Engineer: The target is Mini-ribonuclease 3 from Fusobacteriaceae: MVSINLKETNGLVLAYLGDSVWETYVREYFVLKGFNLRNLNNNVVKHVNAKAQSEILKKILPEVDEKYLQIINKAKNGNIKSFPQTCTVMEYREATGFEAYIAALYIDGEIEKIKGIIKNNIG

The starting binder is a nanobody, numbered sequentially along its chain: EVQLVESGGGLVQPGGSLRLSCAASGFPFSDFSLGWFRQAPGQEREFVALILRPVGLTDYEDSAKGRFTISRDNAKNTVYLQMNSLKPEDTGVYFCAAARVEISSGALTLYWGQGTQVTVSS

Computed backbone of the complex, before any changes:
């Protein structure tokens, strides 16, 4: 397995991974809550969109260790070329920071922290 | 062949306890998140408890909180539901489920057990 160096990895690349990691756990959570396909998609989308991720990031920031805060800030300040019409630039940047944080936790094997975020913010 | 086999159901008086087991085979158990569901006659299958992979984080439907405990033993490929302070409304067929979403593709794999009957009656 190739080891990823968090300090040398572009923040937008980390966010790309974190988008997938976050959605994976959110999907598994809602599948096991027994939602049918239509309700599953609706509930997942509520928690993986940029507005939702921005709100979660604001709530968890006080608890984030300095190592990860630097990763979040690097990702928030990345060069963006476009973003969804459904959010502000600031919400998009915050969502990108959140996703980079999720990726960093995943890479470091801090899965319990990811699950804690789910428990406190999903459902 | 994939199998999920529930056991431990039965008839119990209100206030009693049961421990359900679900033994898994044919898939990489520790890579799956697990849940328990209950189906009463004439009702749809309802969420009872879940435990996310590979360990640790659990959630419960409201009436189960404080009474039921989901746990998993990855070495034995088994998920458990400890049910205490049972009530008549807990009566139903209890099913275990195993779910995994692939990070790279988003593909869902979902397996169901056959169910075990739990009856809470005087």
């Amino acid at each position: 397995m190739v080891s990823i160096n968090l300090k040398e990895t572009n923040g937008l690349v980390l966010a790309y991974l974190g988008d997938s990691v976050w959605e994976t756990y959110v999907r598994e959570y809602f599948v096991l809550k027994g939602f049918n396909l239509r309700n599953l998609n609706n509930n997942v989308v509520k928690h993986v969109n940029a507005k939702a991720q921005s709100e979660i990031l604001k709530k968890i920031l006080p608890e984030v260790d300095e190592k990860y805060l630097q990763i979040i800030n690097k990702a928030k300040n990345g060069n963006i070329k476009s973003f969804p019409q459904t959010c502000t630039v600031m919400e998009y940047r915050e969502a990108t920071g959140f996703e980079a944080y999720i990726a960093a936790l995943y890479i470091d094997g801090e899965i319990e922290k990811i699950k804690g975020i789910i428990k406190n913010n999903i459902g | 062949e994939v199998q999920l086999v529930e056991s431990g159901g039965g008839l119990v008086q209100p206030g009693g306890s049961l421990r359900l087991s679900c033994a898994a085979s044919g898939f990489p158990f520790s890579d799956f998140s697990l849940g328990w569901f209950r189906q009463a006659p004439g009702q749809e299958r309802e969420f009872v408890a879940l435990i996310l992979r590979p360990v640790g984080l659990t959630d419960y439907e409201d009436s189960a909180k404080g009474r039921f405990t989901i746990s998993r033993d990855n070495a034995k490929n088994t998920v458990y539901l400890q049910m205490n302070s049972l009530k008549p409304e807990d009566t139903g067929v209890y099913f275990c489920a195993a779910a995994r979403v692939e990070i790279s593709s988003g593909a869902l794999t979902l397996y169901w057990g056959q169910g075990t009957q739990v009856t809470v009656s005087s």

Analyst: Every structure and binding effect discussed here is a prediction rather than a measurement.

Engineer: The binder's Ser33, in CDR1, hydrogen-bonds to the target's Glu28. Does phenylalanine in place of Ser33 leave affinity intact?

Analyst: No, predicted affinity drops sharply. The mutant cannot be placed reliably on the target, so its contacts are unknown. Phenylalanine has no hydroxyl to offer Glu28, and its ring is probably too bulky here.

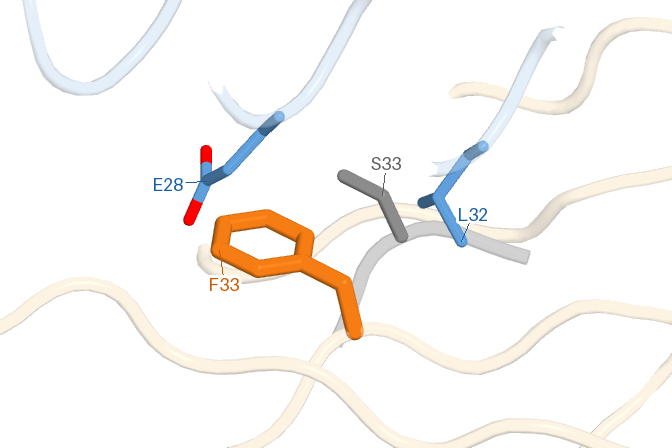
Phenylalanine (orange) in place of the binder's Ser33 (gray), with target Glu28 and Leu32 (blue). Only one of the repeated predictions is pictured each time, with dashes for its possible hydrogen bonds; the description keeps to bonds found in a majority of the models.

Engineer: In CDR3, Gly106 makes a backbone hydrogen bond to target Arg27. Assume arginine in place of Gly106. Is binding predicted to drop?

Analyst: No, it's predicted to stay about level. The arginine forms salt bridges with target Asp19 and Glu23 and a hydrogen bond to target Ser20, which binder Ile103 now also touches. The bond to Arg27 is gone, and that loss, plus the cost of ordering a long side chain, may offset the gains. The starting design remains the running best.

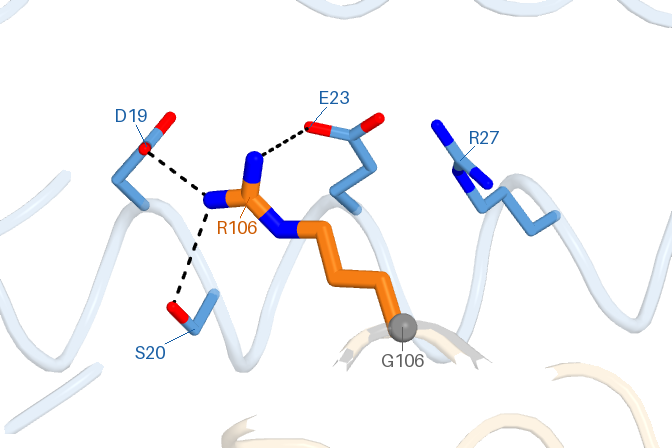
Arginine in place of Gly106, with target Asp19, Ser20, Glu23 and Arg27.

Engineer: Glu102, in CDR3, only grazes target Thr24. Does lysine in place of Glu102 weaken or strengthen the association?

Analyst: It weakens the predicted association, and no dependable binding arrangement emerges. Such a faint original contact doesn't explain the loss, though reversing the charge might unsettle the loop.

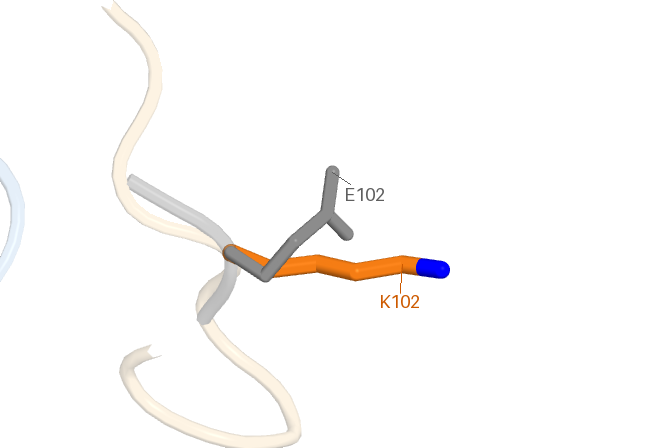
Lysine in place of Glu102, with no target residue close enough to draw.

Engineer: Asp31, in CDR1, has no consistent contact with the target. Does glycine in place of Asp31 leave affinity intact?

Analyst: Predicted affinity actually increases, and this mutant becomes the running best. Gly31 makes no lasting contact either, but CDR2 shifts. Binder Leu52 leaves target Lys115 for Glu28 and Tyr29, binder Pro54 meets target Tyr25, and binder Arg53 loses its backbone hydrogen bond to Lys115. Glycine's flexibility may let the neighboring loops settle more favorably.

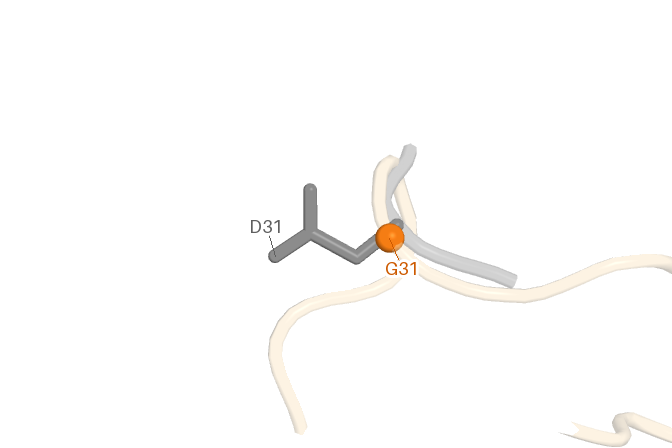
Glycine in place of Asp31, with no target residue near enough to show.

Engineer: Gly31 carries forward, then. CDR1's Leu34 just brushes target Leu32. Assume threonine in place of Leu34. Is binding predicted to drop?

Analyst: No, it's predicted to hold about steady, so the mutation isn't kept. Threonine touches Leu32 just as lightly, and binder Val55 gains contact with target Tyr25. Position 34 seems to contribute little directly.

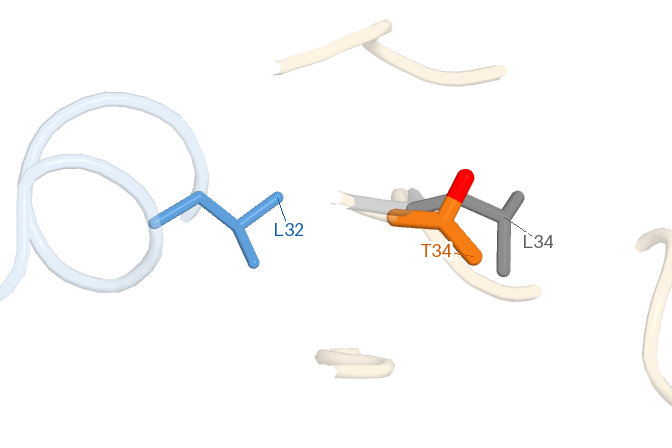
Threonine in place of Leu34, with target Leu32.

Engineer: Arg53, in CDR2, lies against target Glu28 and forms a salt bridge with it. Does lysine in place of Arg53 weaken or strengthen the association?

Analyst: It greatly weakens the predicted association, leaving no trustworthy model of the complex. Lysine keeps the positive charge, so charge alone appears insufficient. Arginine's flat guanidinium group reaches farther and can donate paired hydrogen bonds to a carboxylate, which may matter here.

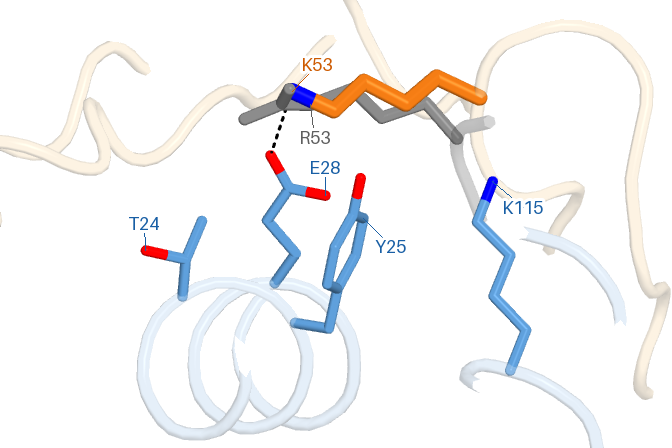
Lysine in place of Arg53, with target Thr24, Tyr25, Glu28 and Lys115.

Engineer: Gly56, in CDR2, makes only glancing contact with target Lys115. Does tryptophan in place of Gly56 leave affinity intact?

Analyst: No, computed affinity falls steeply, and the binder's placement becomes uncertain. The loop may need a backbone shape that glycine adopts easily, or it may lack room for so large a ring.

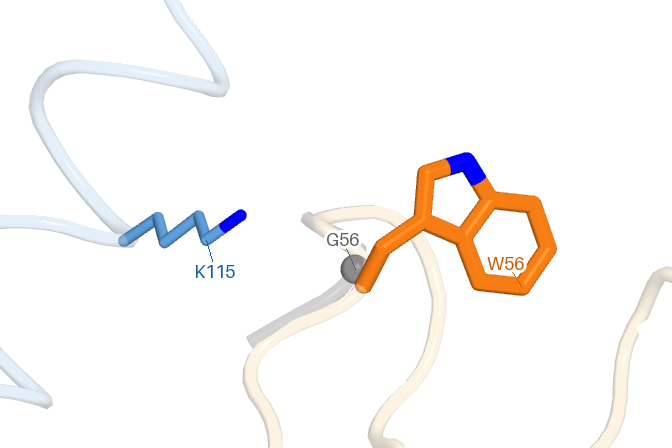
Tryptophan in place of Gly56, with target Lys115.

Engineer: In the running best, Ser33 rests against target Glu28 as well as hydrogen-bonding to it. Assume isoleucine in place of Ser33. Is binding predicted to drop?

Analyst: Yes, it's predicted to drop a long way, with no clear bound position. Like phenylalanine, isoleucine removes the hydroxyl and adds nonpolar bulk, probably a poor match for the charged Glu28.

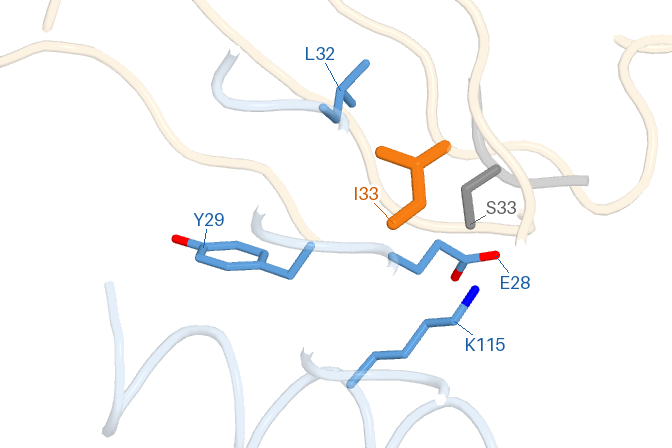
Isoleucine in place of Ser33, with target Glu28, Tyr29, Leu32 and Lys115.

Engineer: CDR2's Leu50 nestles against target Tyr29, Leu32 and Lys33. Does tyrosine in place of Leu50 weaken or strengthen the association?

Analyst: It's expected to weaken it severely, and the new contacts can't be established. Leucine probably fits this largely nonpolar patch closely, whereas a longer, rigid ring with a polar tip could force the surfaces apart.

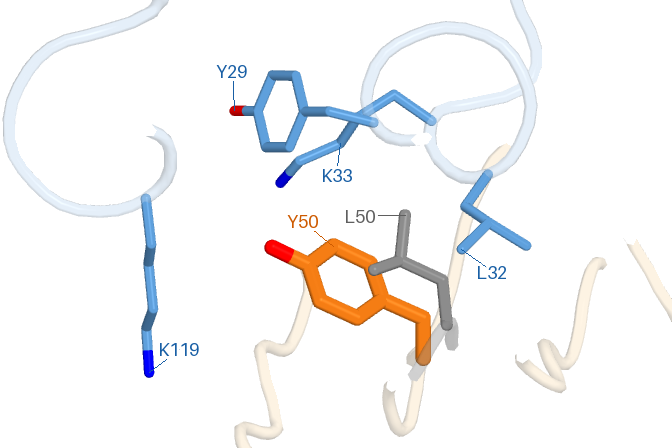
Tyrosine in place of Leu50, with target Tyr29, Leu32, Lys33 and Lys119.

Engineer: Does threonine in place of the binder's Ser33, the hydrogen-bond partner of target Glu28, leave affinity intact?

Analyst: No, predicted affinity is far lower, and the mutant finds no convincing fit. Threonine retains a hydroxyl, so having one is apparently not enough. Its extra methyl group may crowd the site or turn the hydroxyl away from Glu28.

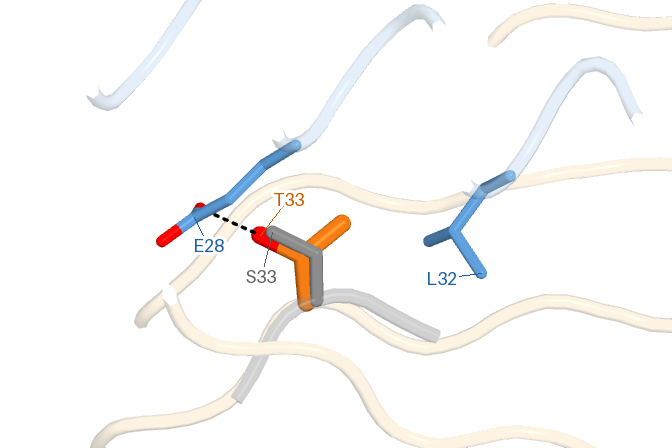
Threonine in place of Ser33, with target Glu28 and Leu32.

Engineer: Pro54, in CDR2, sits against target Tyr25. Assume glycine in place of Pro54. Is binding predicted to drop?

Analyst: No, it's predicted to rise, making this the running best, with both Gly31 and Gly54. The new glycine only skims target Ile111, but binder Val55 takes up the contact with Tyr25, and binder Leu52 reaches target Ile118. Removing proline's rigid ring plausibly lets these hydrophobic neighbors seat better.

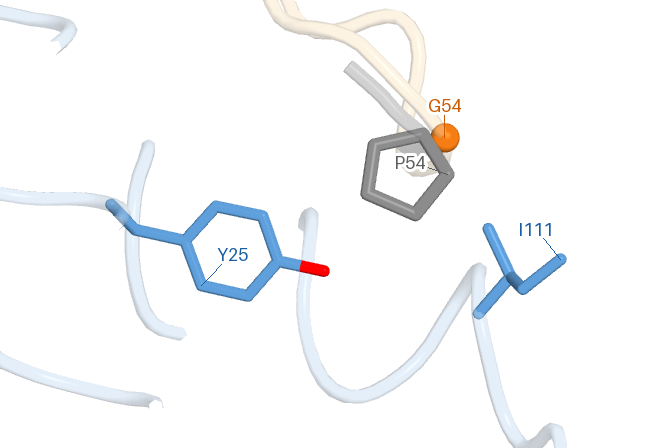
Glycine in place of Pro54, with target Tyr25 and Ile111.

Engineer: Binder Ser33 still touches and hydrogen-bonds to target Glu28. Does aspartate in place of Ser33 weaken or strengthen the association?

Analyst: It weakens the modelled association drastically, and the bound geometry is unresolved. Aspartate is larger than serine and would put a negative charge beside Glu28, likely replacing a hydrogen bond with repulsion.

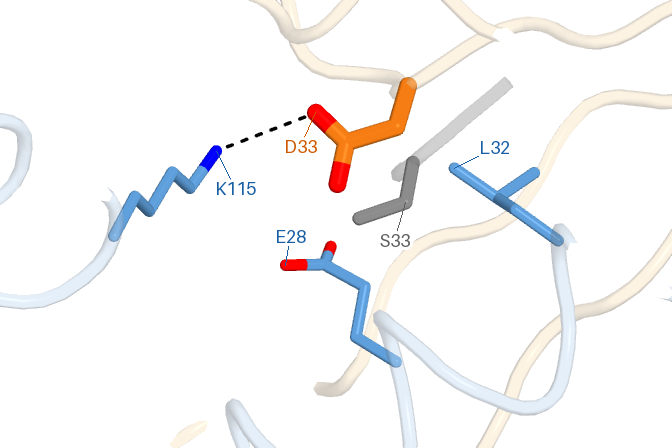
Aspartate in place of Ser33, with target Glu28, Leu32 and Lys115.

Engineer: Binder Gly106 retains its backbone hydrogen bond to target Arg27. Does lysine in place of Gly106 leave affinity intact?

Analyst: Yes, predicted affinity is essentially intact, and the running best stands. Lysine lies along target Glu23, while the Arg27 bond disappears. As with arginine, one interaction seems to be traded for another without net benefit.

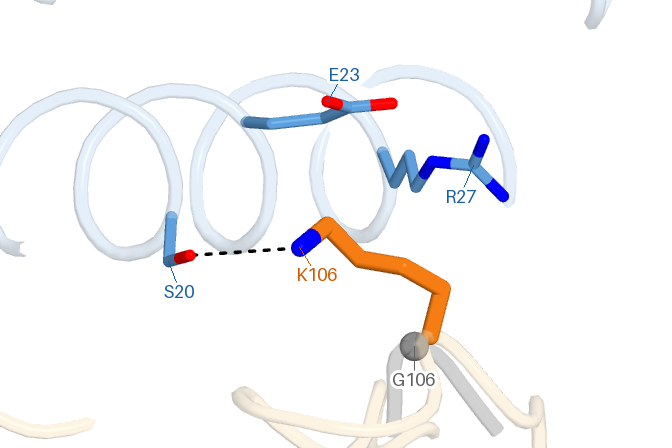
Lysine in place of Gly106, with target Ser20, Glu23 and Arg27.

Engineer: CDR2's Leu52 now presses against target Glu28, Tyr29 and Ile118. Assume asparagine in place of Leu52. Is binding predicted to drop?

Analyst: Yes, it's predicted to drop heavily, and no reliable complex emerges. Asparagine is broadly similar in shape but polar, which suggests that the surface formed by Tyr29 and Ile118 needs a hydrophobic partner.

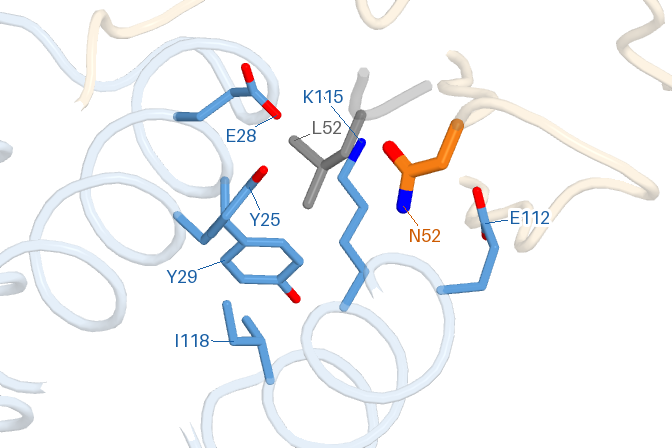
Asparagine in place of Leu52, with target Tyr25, Glu28, Tyr29, Glu112, Lys115 and Ile118.

Engineer: With Gly54 now in the binder, does threonine in place of Ser33, which bonds to target Glu28, weaken or strengthen the association?

Analyst: It again weakens the predicted association greatly, with no settled placement. The change in CDR2 apparently makes no room for threonine's methyl group.

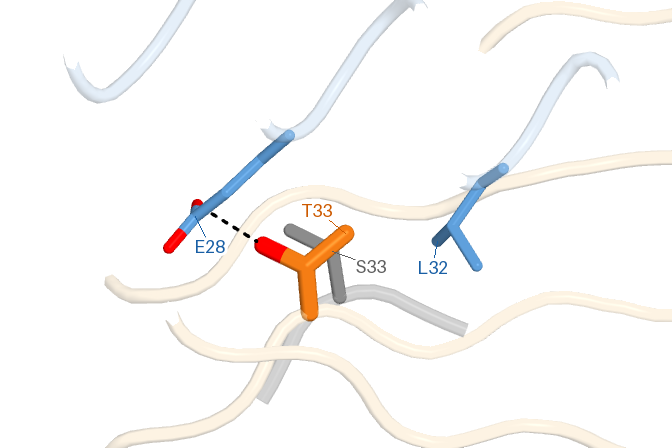
Threonine in place of the binder's Ser33, shown with target Glu28 and Leu32.

Engineer: Ser105, in CDR3, has no persistent target contact. Does threonine in place of Ser105 leave affinity intact?

Analyst: Yes, computed affinity is about the same, and the mutation isn't carried forward. Threonine doesn't engage the target steadily either, so here the extra methyl probably has space.

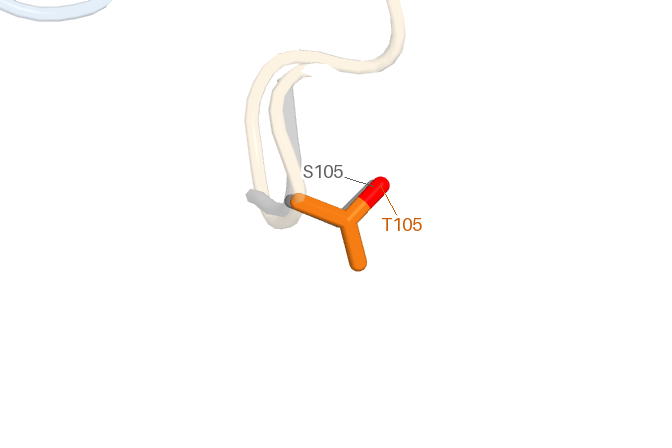
Threonine in place of Ser105, with no target residue within drawing range.

Engineer: CDR3's Arg100 has only marginal contact with target Glu28. Assume lysine in place of Arg100. Is binding predicted to drop?

Analyst: No, it's predicted to stay roughly level, and the running best is unchanged. Lysine's contact with Glu28 is equally faint, while binder Leu57 picks up target Tyr29. Unlike binder Arg53, this arginine has no salt bridge to the target to lose, which may explain the tolerance.

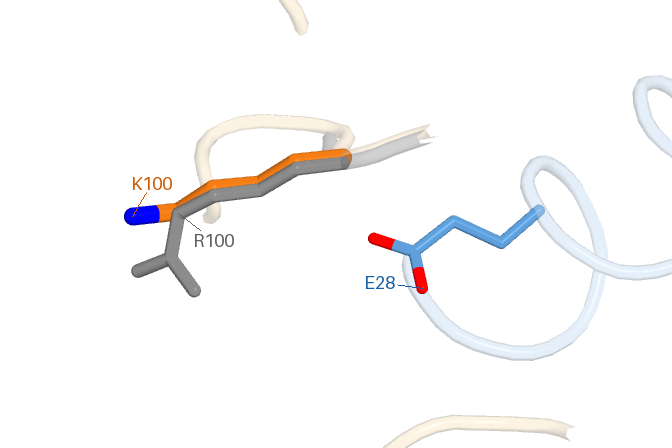
Lysine in place of Arg100, with target Glu28.

Engineer: Binder Arg53 still holds its salt bridge with target Glu28. Does tyrosine in place of Arg53 weaken or strengthen the association?

Analyst: It's predicted to weaken it by a wide margin. Tyrosine merely grazes target Tyr25 and Glu28, the salt bridge is gone, and binder Leu52 loses target Ile118. Together with the lysine mutant at this position, that suggests both arginine's charge and its shape matter.

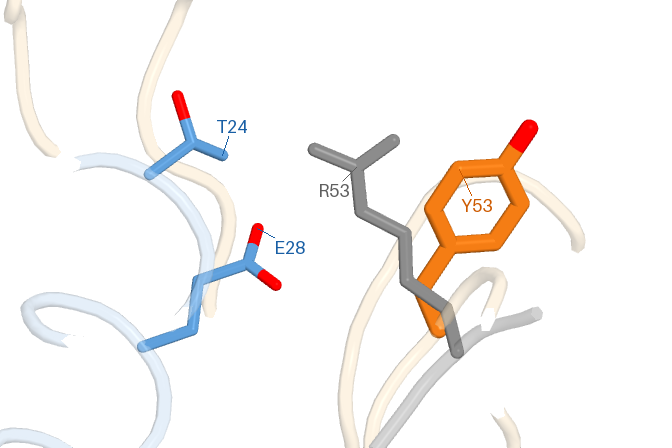
Tyrosine in place of Arg53, with target Thr24 and Glu28.

Engineer: Which design is best overall?

Analyst: The one with glycine in place of both Asp31 and Pro54. Its predicted binding is far better than the starting design's, though the modelled interface is only moderately certain. Its sequence is: EVQLVESGGGLVQPGGSLRLSCAASGFPFSGFSLGWFRQAPGQEREFVALILRGVGLTDYEDSAKGRFTISRDNAKNTVYLQMNSLKPEDTGVYFCAAARVEISSGALTLYWGQGTQVTVSS

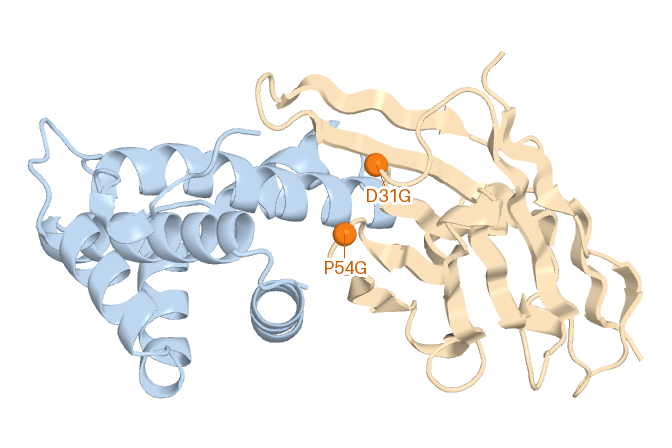
The whole final complex, with the target pale blue, the binder pale orange and the changed residues as orange spheres.

Engineer: What does this target want from a binder?

Analyst: The predictions favor precise partners for target Glu28: a small serine at binder position 33 and an arginine at 53. Around them, they favor aliphatic side chains, with binder Leu50 against target Tyr29, Leu32 and Lys33, and binder Leu52 against target Tyr29 and Ile118. Glycines at 31 and 54 appear to help indirectly, by letting CDR2 settle.

Other modelled contacts go untested by mutation. Framework Phe37 and Phe47 cover target Leu32 and Lys33, binder Asp59 bonds to target Tyr29 and Lys33, and binder Val55, Leu57, Ala99, Val101, Ile103, Leu108 and Leu110 extend the nonpolar surface.

The predictions argue against enlarging binder Ser33, replacing Arg53, making position 52 polar, putting large rings at 50 or 56, or reversing the charge at 102. Adding a positive side chain at 106 brings new contacts but no clear predicted gain.